# A nanobody against FliS, mutation by mutation

Our starting design is a 112-residue nanobody, modelled against a mostly helical face of FliS, a bacterial flagellar secretion chaperone.

Target sequence: MTTMENYAEISKQEKKMENKTVLVKETITDGELTKHEIISRMFNGLVKEIEQLKQILFKDLAVTTESKEIAEKISKIAFTLQTCLDLKSGGQIAENLNWLYRHIRYMSKRIQDNDDMNYVQPAFKIASGLRDTWDAMPEKDKNN

Starting design: EVQLVESGGGLVQAGGSLRLSCVASGITKLSKGMAWYRQPPGNERDWVATILGGNTYYADSVKGRFTVSRDNAKNTLYLQMNSLEPEDTATYYCWDYDRDIWGQGTLVTVSS

The predicted pose of the binder on its target:
Amino acid sequence: MTTMENYAEISKQEKKMENKTVLVKETITDGELTKHEIISRMFNGLVKEIEQLKQILFKDLAVTTESKEIAEKISKIAFTLQTCLDLKSGGQIAENLNWLYRHIRYMSKRIQDNDDMNYVQPAFKIASGLRDTWDAMPEKDKNN
Amino acid sequence: EVQLVESGGGLVQAGGSLRLSCVASGITKLSKGMAWYRQPPGNERDWVATILGGNTYYADSVKGRFTVSRDNAKNTLYLQMNSLEPEDTATYYCWDYDRDIWGQGTLVTVSS
């Protein structure tokens, strides 16, 4: 099975989740969403979900059924994004994203299985930092 | 057998500085993602800093005062701690996520 099949699955999931995929951005030509635009939208959504999880956990100072449900959702999104990485040609950014997605899945497992919220803050800070780095990147670097 | 050994902890007065080291043995290079955590006495373990592929990330409570870095040739992770406060008193651990191993910890005590 190829990376193209994985991208097709991500596109289907985005439609099912009623994501804000109809929004048009500069990276879209001829009105079609690019692979990078789809992944960027899912990644931005992931960062927002981690932020929500962090806020709930630090408000409650405890793991609850609600935070476990959010953590599970986050883990599924991270897994999907991880399967779409091109580690052979994606360079350092792909390696950093792969590490982040594995860390997020580990974070979710610790929350769900051990009521352990220690990994949420680093996951949020790393994810936010990678998002900010991506948004600041020159257009040519994003496409390469 | 892969082991992480922290060192450099000790007693220091508030406003002082310490540099912690975490040396890895049994491997040819550190994982790309390495982190520092700390456990204050009687409290749960808290995240301090992460270094990932040349990028660094910090908990809000230490940003601007602590710097994480690495020397891949020496298989060593560092934490430079400046402007130390009594609230920084804790046992500091390094963590290699990819291998899911922790060091034994090094105690830092900051007196007022």
């Amino acid at each position: 099975m190829t990376t193209m099949e994985n991208y097709a699955e991500i596109s289907k999931q985005e439609k099912k989740m009623e994501n804000k995929t109809v929004l048009v951005k500069e990276t879209i030509t001829d009105g079609e969403l690019t692979k990078h635009e789809i992944i960027s939208r899912m990644f931005n959504g992931l960062v927002k979900e981690i932020e929500q999880l962090k806020q709930i956990l630090f408000k409650d100072l405890a793991v609850t059924t609600e935070s476990k449900e959010i953590a599970e959702k986050i883990s599924k999104i991270a897994f999907t994004l991880q399967t779409c990485l091109d580690l052979k040609s994606g360079g350092q950014i792909a390696e950093n994203l792969n590490w982040l997605y594995r860390h997020i899945r580990y974070m979710s497992k610790r929350i769900q299985d051990n009521d352990d919220m220690n990994y949420v803050q680093p996951a949020f800070k790393i994810a936010s930092g990678l998002r900010d780095t991506w948004d600041a990147m020159p257009e040519k670097d994003k496409n390469n | 057998e892969v082991q992480l050994v922290e060192s450099g902890g000790g007693l220091v007065q508030a406003g002082g500085s310490l540099r912690l080291s975490c040396v890895a043995s049994g491997i040819t290079k550190l994982s790309k993602g390495m982190a520092w955590y700390r456990q204050p006495p009687g409290n749960e373990r808290d995240w301090v800093a992460t270094i990932l592929g040349g990028n660094t990330y910090y908990a809000d409570s230490v940003k601007g005062r602590f710097t994480v870095s690495r020397d891949n040739a020496k298989n060593t992770l560092y934490l430079q701690m400046n402007s130390l406060e009594p609230e920084d008193t804790a046992t500091y651990y390094c963590w290699d996520y990819d291998r899911d191993i922790w060091g034994q910890g090094t105690l830092v005590t900051v007196s007022s």

Every structure and binding outcome here is computed, not measured. Residues are numbered sequentially along each chain, not by an antibody scheme.

The binder's CDR3 lays W95, Y97 and D100 across a patch formed by target W99, R102, H103 and Y106. In CDR2, L52 meets target N96 and W99, while T50 and Y57 rest against target I126. The framework contributes too: Y37 and W102 contact target Y119, and W47 covers target Q121, P122 and K125. Salt bridges join binder K32, D60 and D98 to target E95, K125 and R102, respectively.

Each round mutates the parent sequence, meaning the best binder design so far.

## Round 1

Q: Is the G33->L variant, altered in CDR1, predicted to be a poorer binder than the parent sequence?

A: Yes, a far poorer one. Glycine only grazes target W99, whereas leucine presses against W99 and H103. Binder K32 and D98 also gain contact with target W99, but binder W95 loses target H103. The added bulk may disturb how neighbouring residues sit.

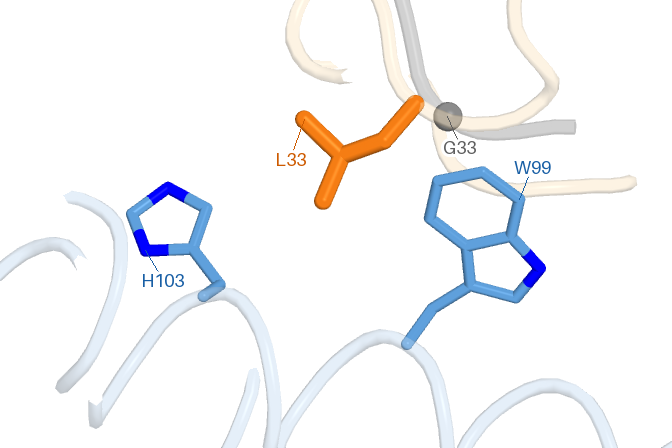
G33->L beside target W99 and H103, with the old residue in gray, the new in orange and the target's in blue. These views use one predicted model apiece and draw its polar contacts as dashes; only those that persist from model to model count as bonds in the text.

## Round 2

Q: Does L52->G in CDR2 leave predicted binding increased, decreased or unchanged?

A: Essentially unchanged, so the parent sequence stays. Leucine lies against target N96 and W99, while glycine merely skims target W99 and L100. Binder T50 loses target I126 and binder W95 loses target H103, but binder Y57 picks up target L100, perhaps compensating.

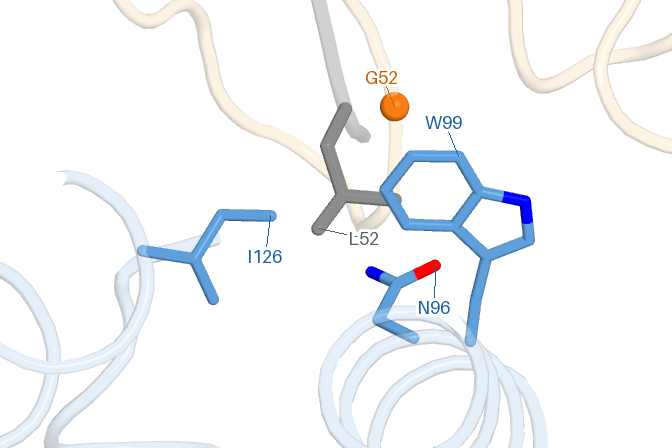
L52->G with target N96, W99 and I126.

## Round 3

Q: Relative to the parent sequence, is the CDR1 variant K32->H/G33->W modelled as tighter or looser?

A: Much looser. The variant cannot be placed reliably on the target, so its contacts are unknown. It gives up the lysine that pairs with target E95 and puts a large ring where glycine borders target W99. Either change could be responsible.

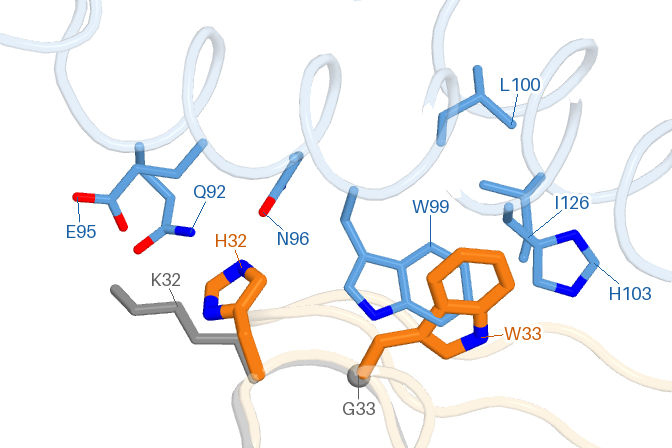
K32->H/G33->W laid onto the earlier design's pose, near target E95, N96, W99 and H103.

## Round 4

Q: True or false: K32->N/N55->L would cost the binder some predicted binding.

A: False; it gains binding in the model, and both mutations enter the parent sequence. In CDR1, asparagine trades lysine's salt bridge to target E95 for hydrogen bonds to target Q92 and N96. An amide can both donate and accept hydrogen bonds, which suits these amide partners. CDR2 position 55 only brushes target N96 and L130, before and after. The contacts point toward binder N32, but neither mutation is tested alone.

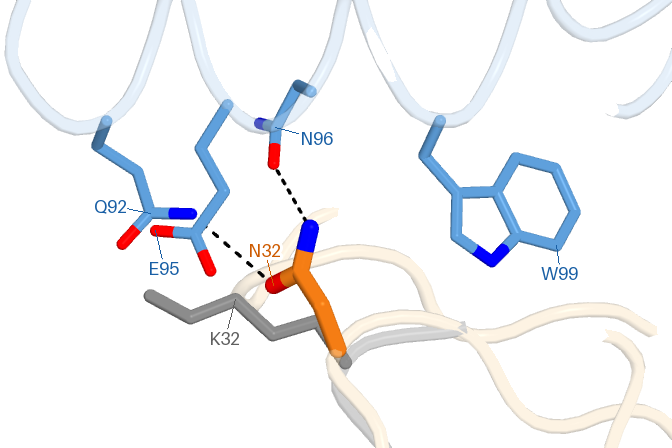
K32->N with target Q92, E95, N96 and W99.

## Round 5

Q: Should we expect A59->I in CDR2 to make a poorer binder than the parent sequence?

A: No, the prediction is a roughly equivalent binder, and alanine stays. It has no stable contact with the target, and isoleucine only just reaches target Q121. This position seems too peripheral for the larger side chain to matter.

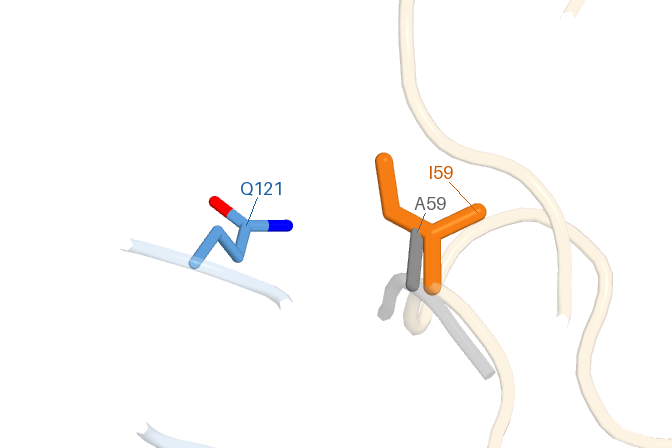
A59->I beside target Q121.

## Round 6

Q: How would you classify computed binding after Y97->N in CDR3: increased, decreased or unchanged?

A: Increased, and N97 is carried forward. Tyrosine lies against target R102, H103 and Y106 and hydrogen-bonds to the R102 backbone. Asparagine instead settles against target W99 and H103. Meanwhile, binder D100 gains packing and a hydrogen bond with target Y106, and binder W102 regains target Y119. The smaller residue may let the surrounding loop fit better.

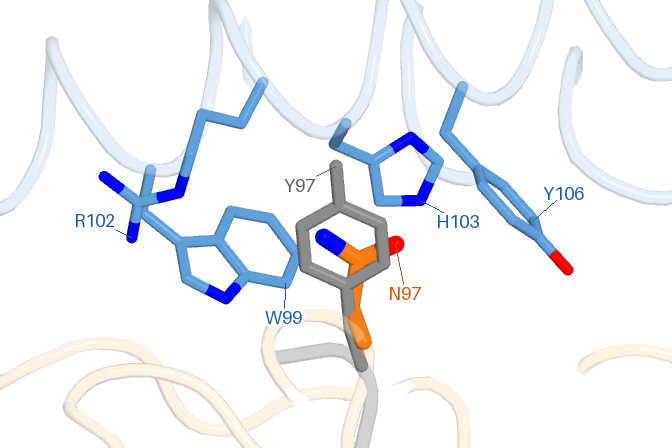
Y97->N among target W99, R102, H103 and Y106.

## Round 7

Q: Is the CDR2 variant L52->V/N55's replacement L55->W predicted to bind more tightly or more loosely than the parent sequence?

A: Far more loosely. Valine keeps leucine's contacts with target N96 and W99 and adds L100. Tryptophan turns a marginal position into a broad contact with target Q13, I93, N96, L97 and L100, including a hydrogen bond to Q13. Yet binder N32 loses a hydrogen bond that the parent makes to the target E95 backbone, and binder T50 and W102 lose target I126 and Y119, respectively. The new contacts may pull the binder out of position.

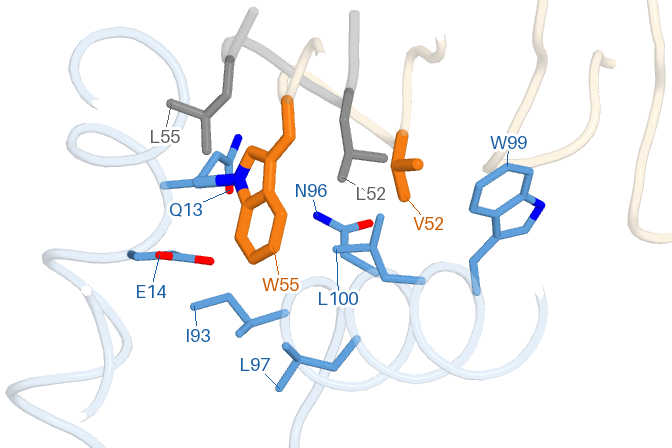
L52->V/L55->W with target Q13, I93, N96, L97, W99 and L100.

## Round 8

Q: True or false: G33->D in CDR1 is expected to cost binding.

A: True, and the predicted loss is large. No dependable bound arrangement emerges. Where glycine sits lightly beside target W99, aspartate would add both bulk and a charge that is costly to bury, a plausible but unconfirmed explanation.

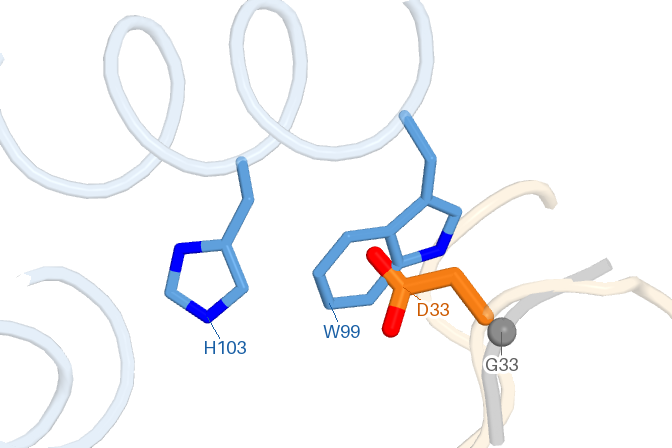
G33->D laid onto the earlier design's pose, beside target W99 and H103.

## Round 9

Q: Is the CDR3 variant D100->G a poorer binder than the parent sequence in the model?

A: No, it is about equivalent, and the parent stands. Glycine gives up aspartate's hydrogen bond and packing with target Y106, and binder T50 loses target W99. These contacts appear dispensable here.

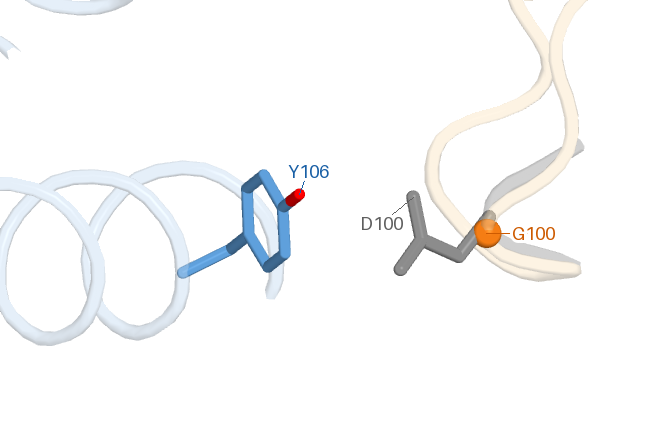
D100->G beside target Y106.

## Round 10

Q: With G53->K in CDR2, is predicted binding increased, decreased or unchanged?

A: Sharply decreased. Glycine sits at the fringe of target Q92 and N96, whereas lysine leans on target W99. Binder N32 loses its hydrogen bonds to target Q92, N96 and the E95 backbone, suggesting that the long side chain disrupts this polar patch.

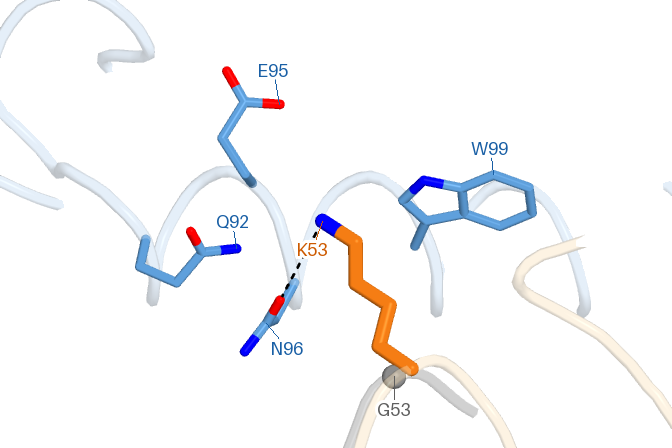
G53->K, with the old binder laid onto the new pose, near target Q92, E95, N96 and W99.

## Round 11

Q: Against the parent sequence, is G33->N/G54->L computed to be tighter or looser?

A: Looser by a wide margin. In CDR1, asparagine grazes target W99, as glycine does, and also H103. CDR2 position 54 makes no lasting contact either way. Binder N32 exchanges its hydrogen bonds to target Q92, E95 and N96 for contact with W99, and binder Y57 gains target K125. The lost bonds may explain the drop, though we cannot assign it to one mutation.

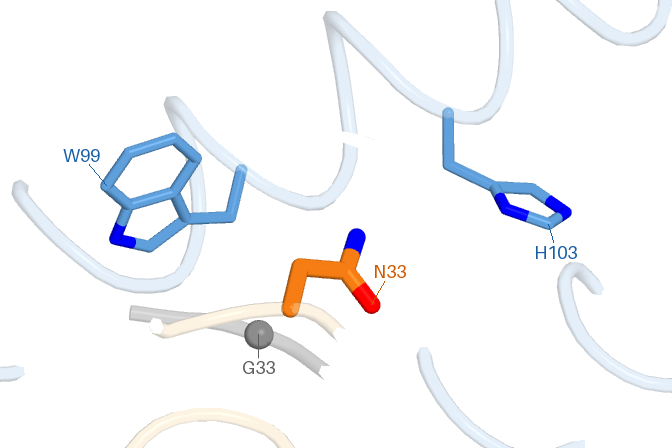
G33->N beside target W99 and H103.

## Round 12

Q: True or false: W95->Y in CDR3 would sacrifice some predicted binding.

A: True, a great deal of it. Tryptophan spans target H103, Y106 and Y119, but tyrosine retains only Y119. Binder N32 also loses its bond to the target E95 backbone. An aromatic ring alone seems insufficient, and the broader indole is probably what bridges this patch.

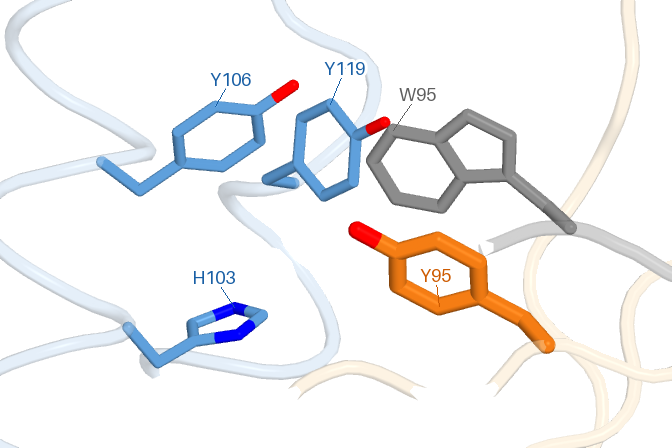
W95->Y with target H103, Y106 and Y119.

## Round 13

Q: Does the model make L52->Y/N97->D a poorer binder than the parent sequence?

A: Yes, far poorer, with no trustworthy placement on the target. In the parent, CDR2's L52 meets target N96 and W99, and CDR3's N97 meets target W99 and H103. A larger ring or a new charge beside that tryptophan could each be harmful, and this round cannot separate them.

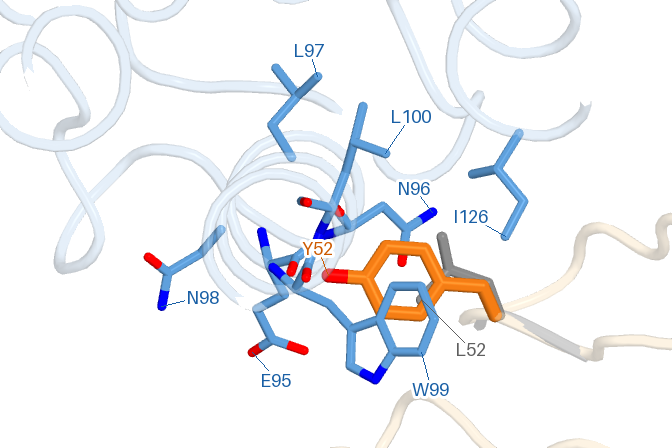
L52->Y laid onto the earlier design's pose, near target N96, W99, L100 and I126.

## Round 14

Q: Would you class modelled binding after N32->R/D98->E as increased, decreased or unchanged?

A: About unchanged, and neither mutation is kept. In CDR1, arginine drops asparagine's bonds to target Q92 and the E95 backbone, but still bonds to N96 and forms a salt bridge with E95. In CDR3, glutamate replaces aspartate's salt bridge to target R102 with a backbone hydrogen bond and rests against target W99. Binder N97 also gains a backbone hydrogen bond to target R102. One polar network apparently substitutes for another.

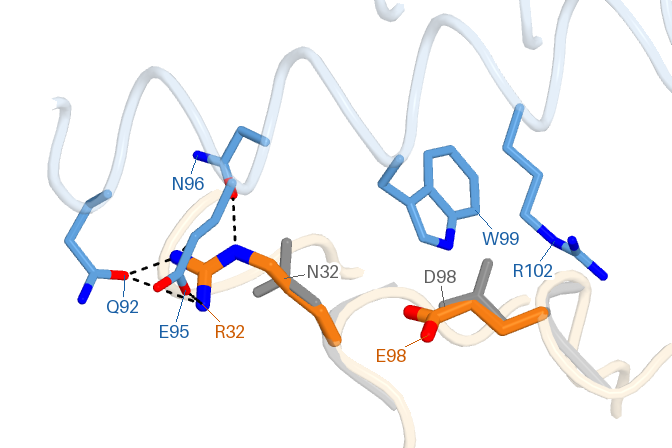
N32->R/D98->E with target Q92, E95, N96, W99 and R102.

## Round 15

Q: Is the CDR2 variant T50->I/Y57->I expected to be tighter or looser than the parent sequence?

A: Much looser. Binder I50 keeps threonine's contacts with target W99 and I126, and binder I57 keeps tyrosine's with target I126 while adding K125, so local contacts do not explain the result. Elsewhere, binder N32 and D100 lose hydrogen bonds to the target's E95 backbone and Y106, respectively, and binder N97 loses target H103. The binder may have shifted.

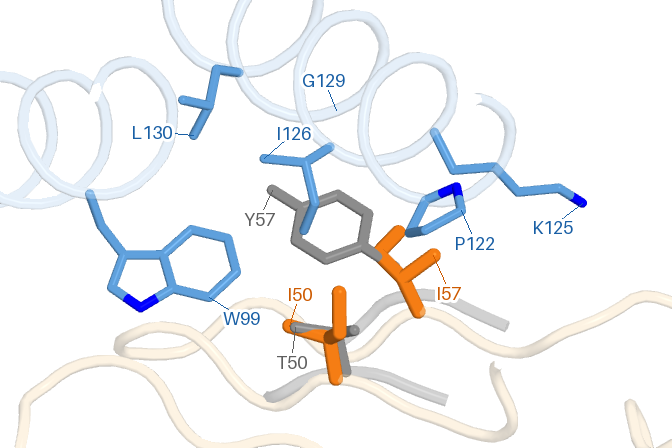
T50->I/Y57->I with target W99, K125 and I126.

## Round 16

Q: True or false: G33->R in CDR1 would weaken computed binding.

A: True, severely. The model finds no convincing way to seat the variant. Glycine's slight contact with target W99 may mark a tight space, since hydrophobic, acidic and basic replacements all fare badly on their own.

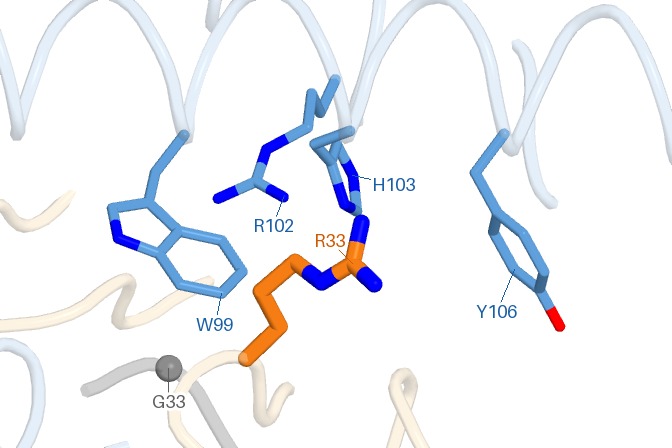
G33->R laid onto the earlier design's pose, near target W99, R102, H103 and Y106.

## Round 17

Q: Is N32->T/Y57->F predicted to be a poorer binder than the parent sequence?

A: No, a comparable one, and the parent is retained. In CDR1, threonine keeps the hydrogen bond to target Q92, loses those to N96 and the E95 backbone, and gains contact with W99. In CDR2, phenylalanine lies against target I126 as tyrosine does, suggesting that the hydroxyl matters little.

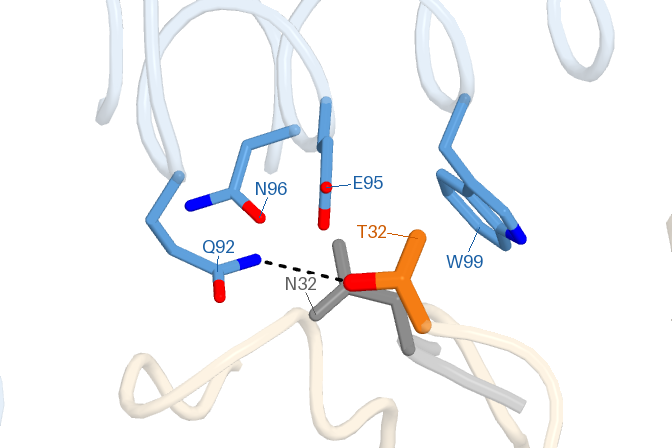
N32->T with target Q92, E95, N96 and W99.

## What FliS wants from a binder

The best design carries K32->N/N55->L/Y97->N. It is predicted to bind far better than the start, with a confidently modelled interface.

Final sequence: EVQLVESGGGLVQAGGSLRLSCVASGITKLSNGMAWYRQPPGNERDWVATILGGLTYYADSVKGRFTVSRDNAKNTLYLQMNSLEPEDTATYYCWDNDRDIWGQGTLVTVSS

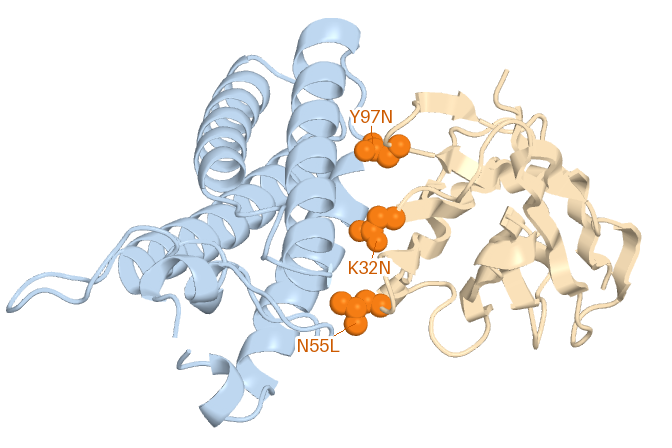
The whole final complex, with the target pale blue, the binder pale orange and side chains that differ from the start as orange spheres.

The predictions favor tryptophan at binder position 95, spanning target H103, Y106 and Y119, and a compact asparagine over tyrosine at binder position 97, beside target W99 and H103. At binder position 32 they favor a hydrogen-bonding partner for target Q92 or N96. Asparagine serves, while arginine and threonine give similar results alongside their companion mutations.

Near target I126, the predictions support keeping binder T50 together with an aromatic ring at 57. Binder Y37, W47, D60 and W102 supply framework contacts along target Y119 to K125, though none is tested by mutation. Binder positions 52 and 100 tolerate glycine, and 59 tolerates isoleucine.

The predictions argue against replacing binder G33, placing lysine at 53 or shrinking W95 to tyrosine. They also disfavor L52->V/L55->W, L52->Y/N97->D and T50->I/Y57->I as pairs. On this face of FliS, they favor leaving room around target W99 and preserving nearby hydrogen bonds over adding bulk to make more contacts.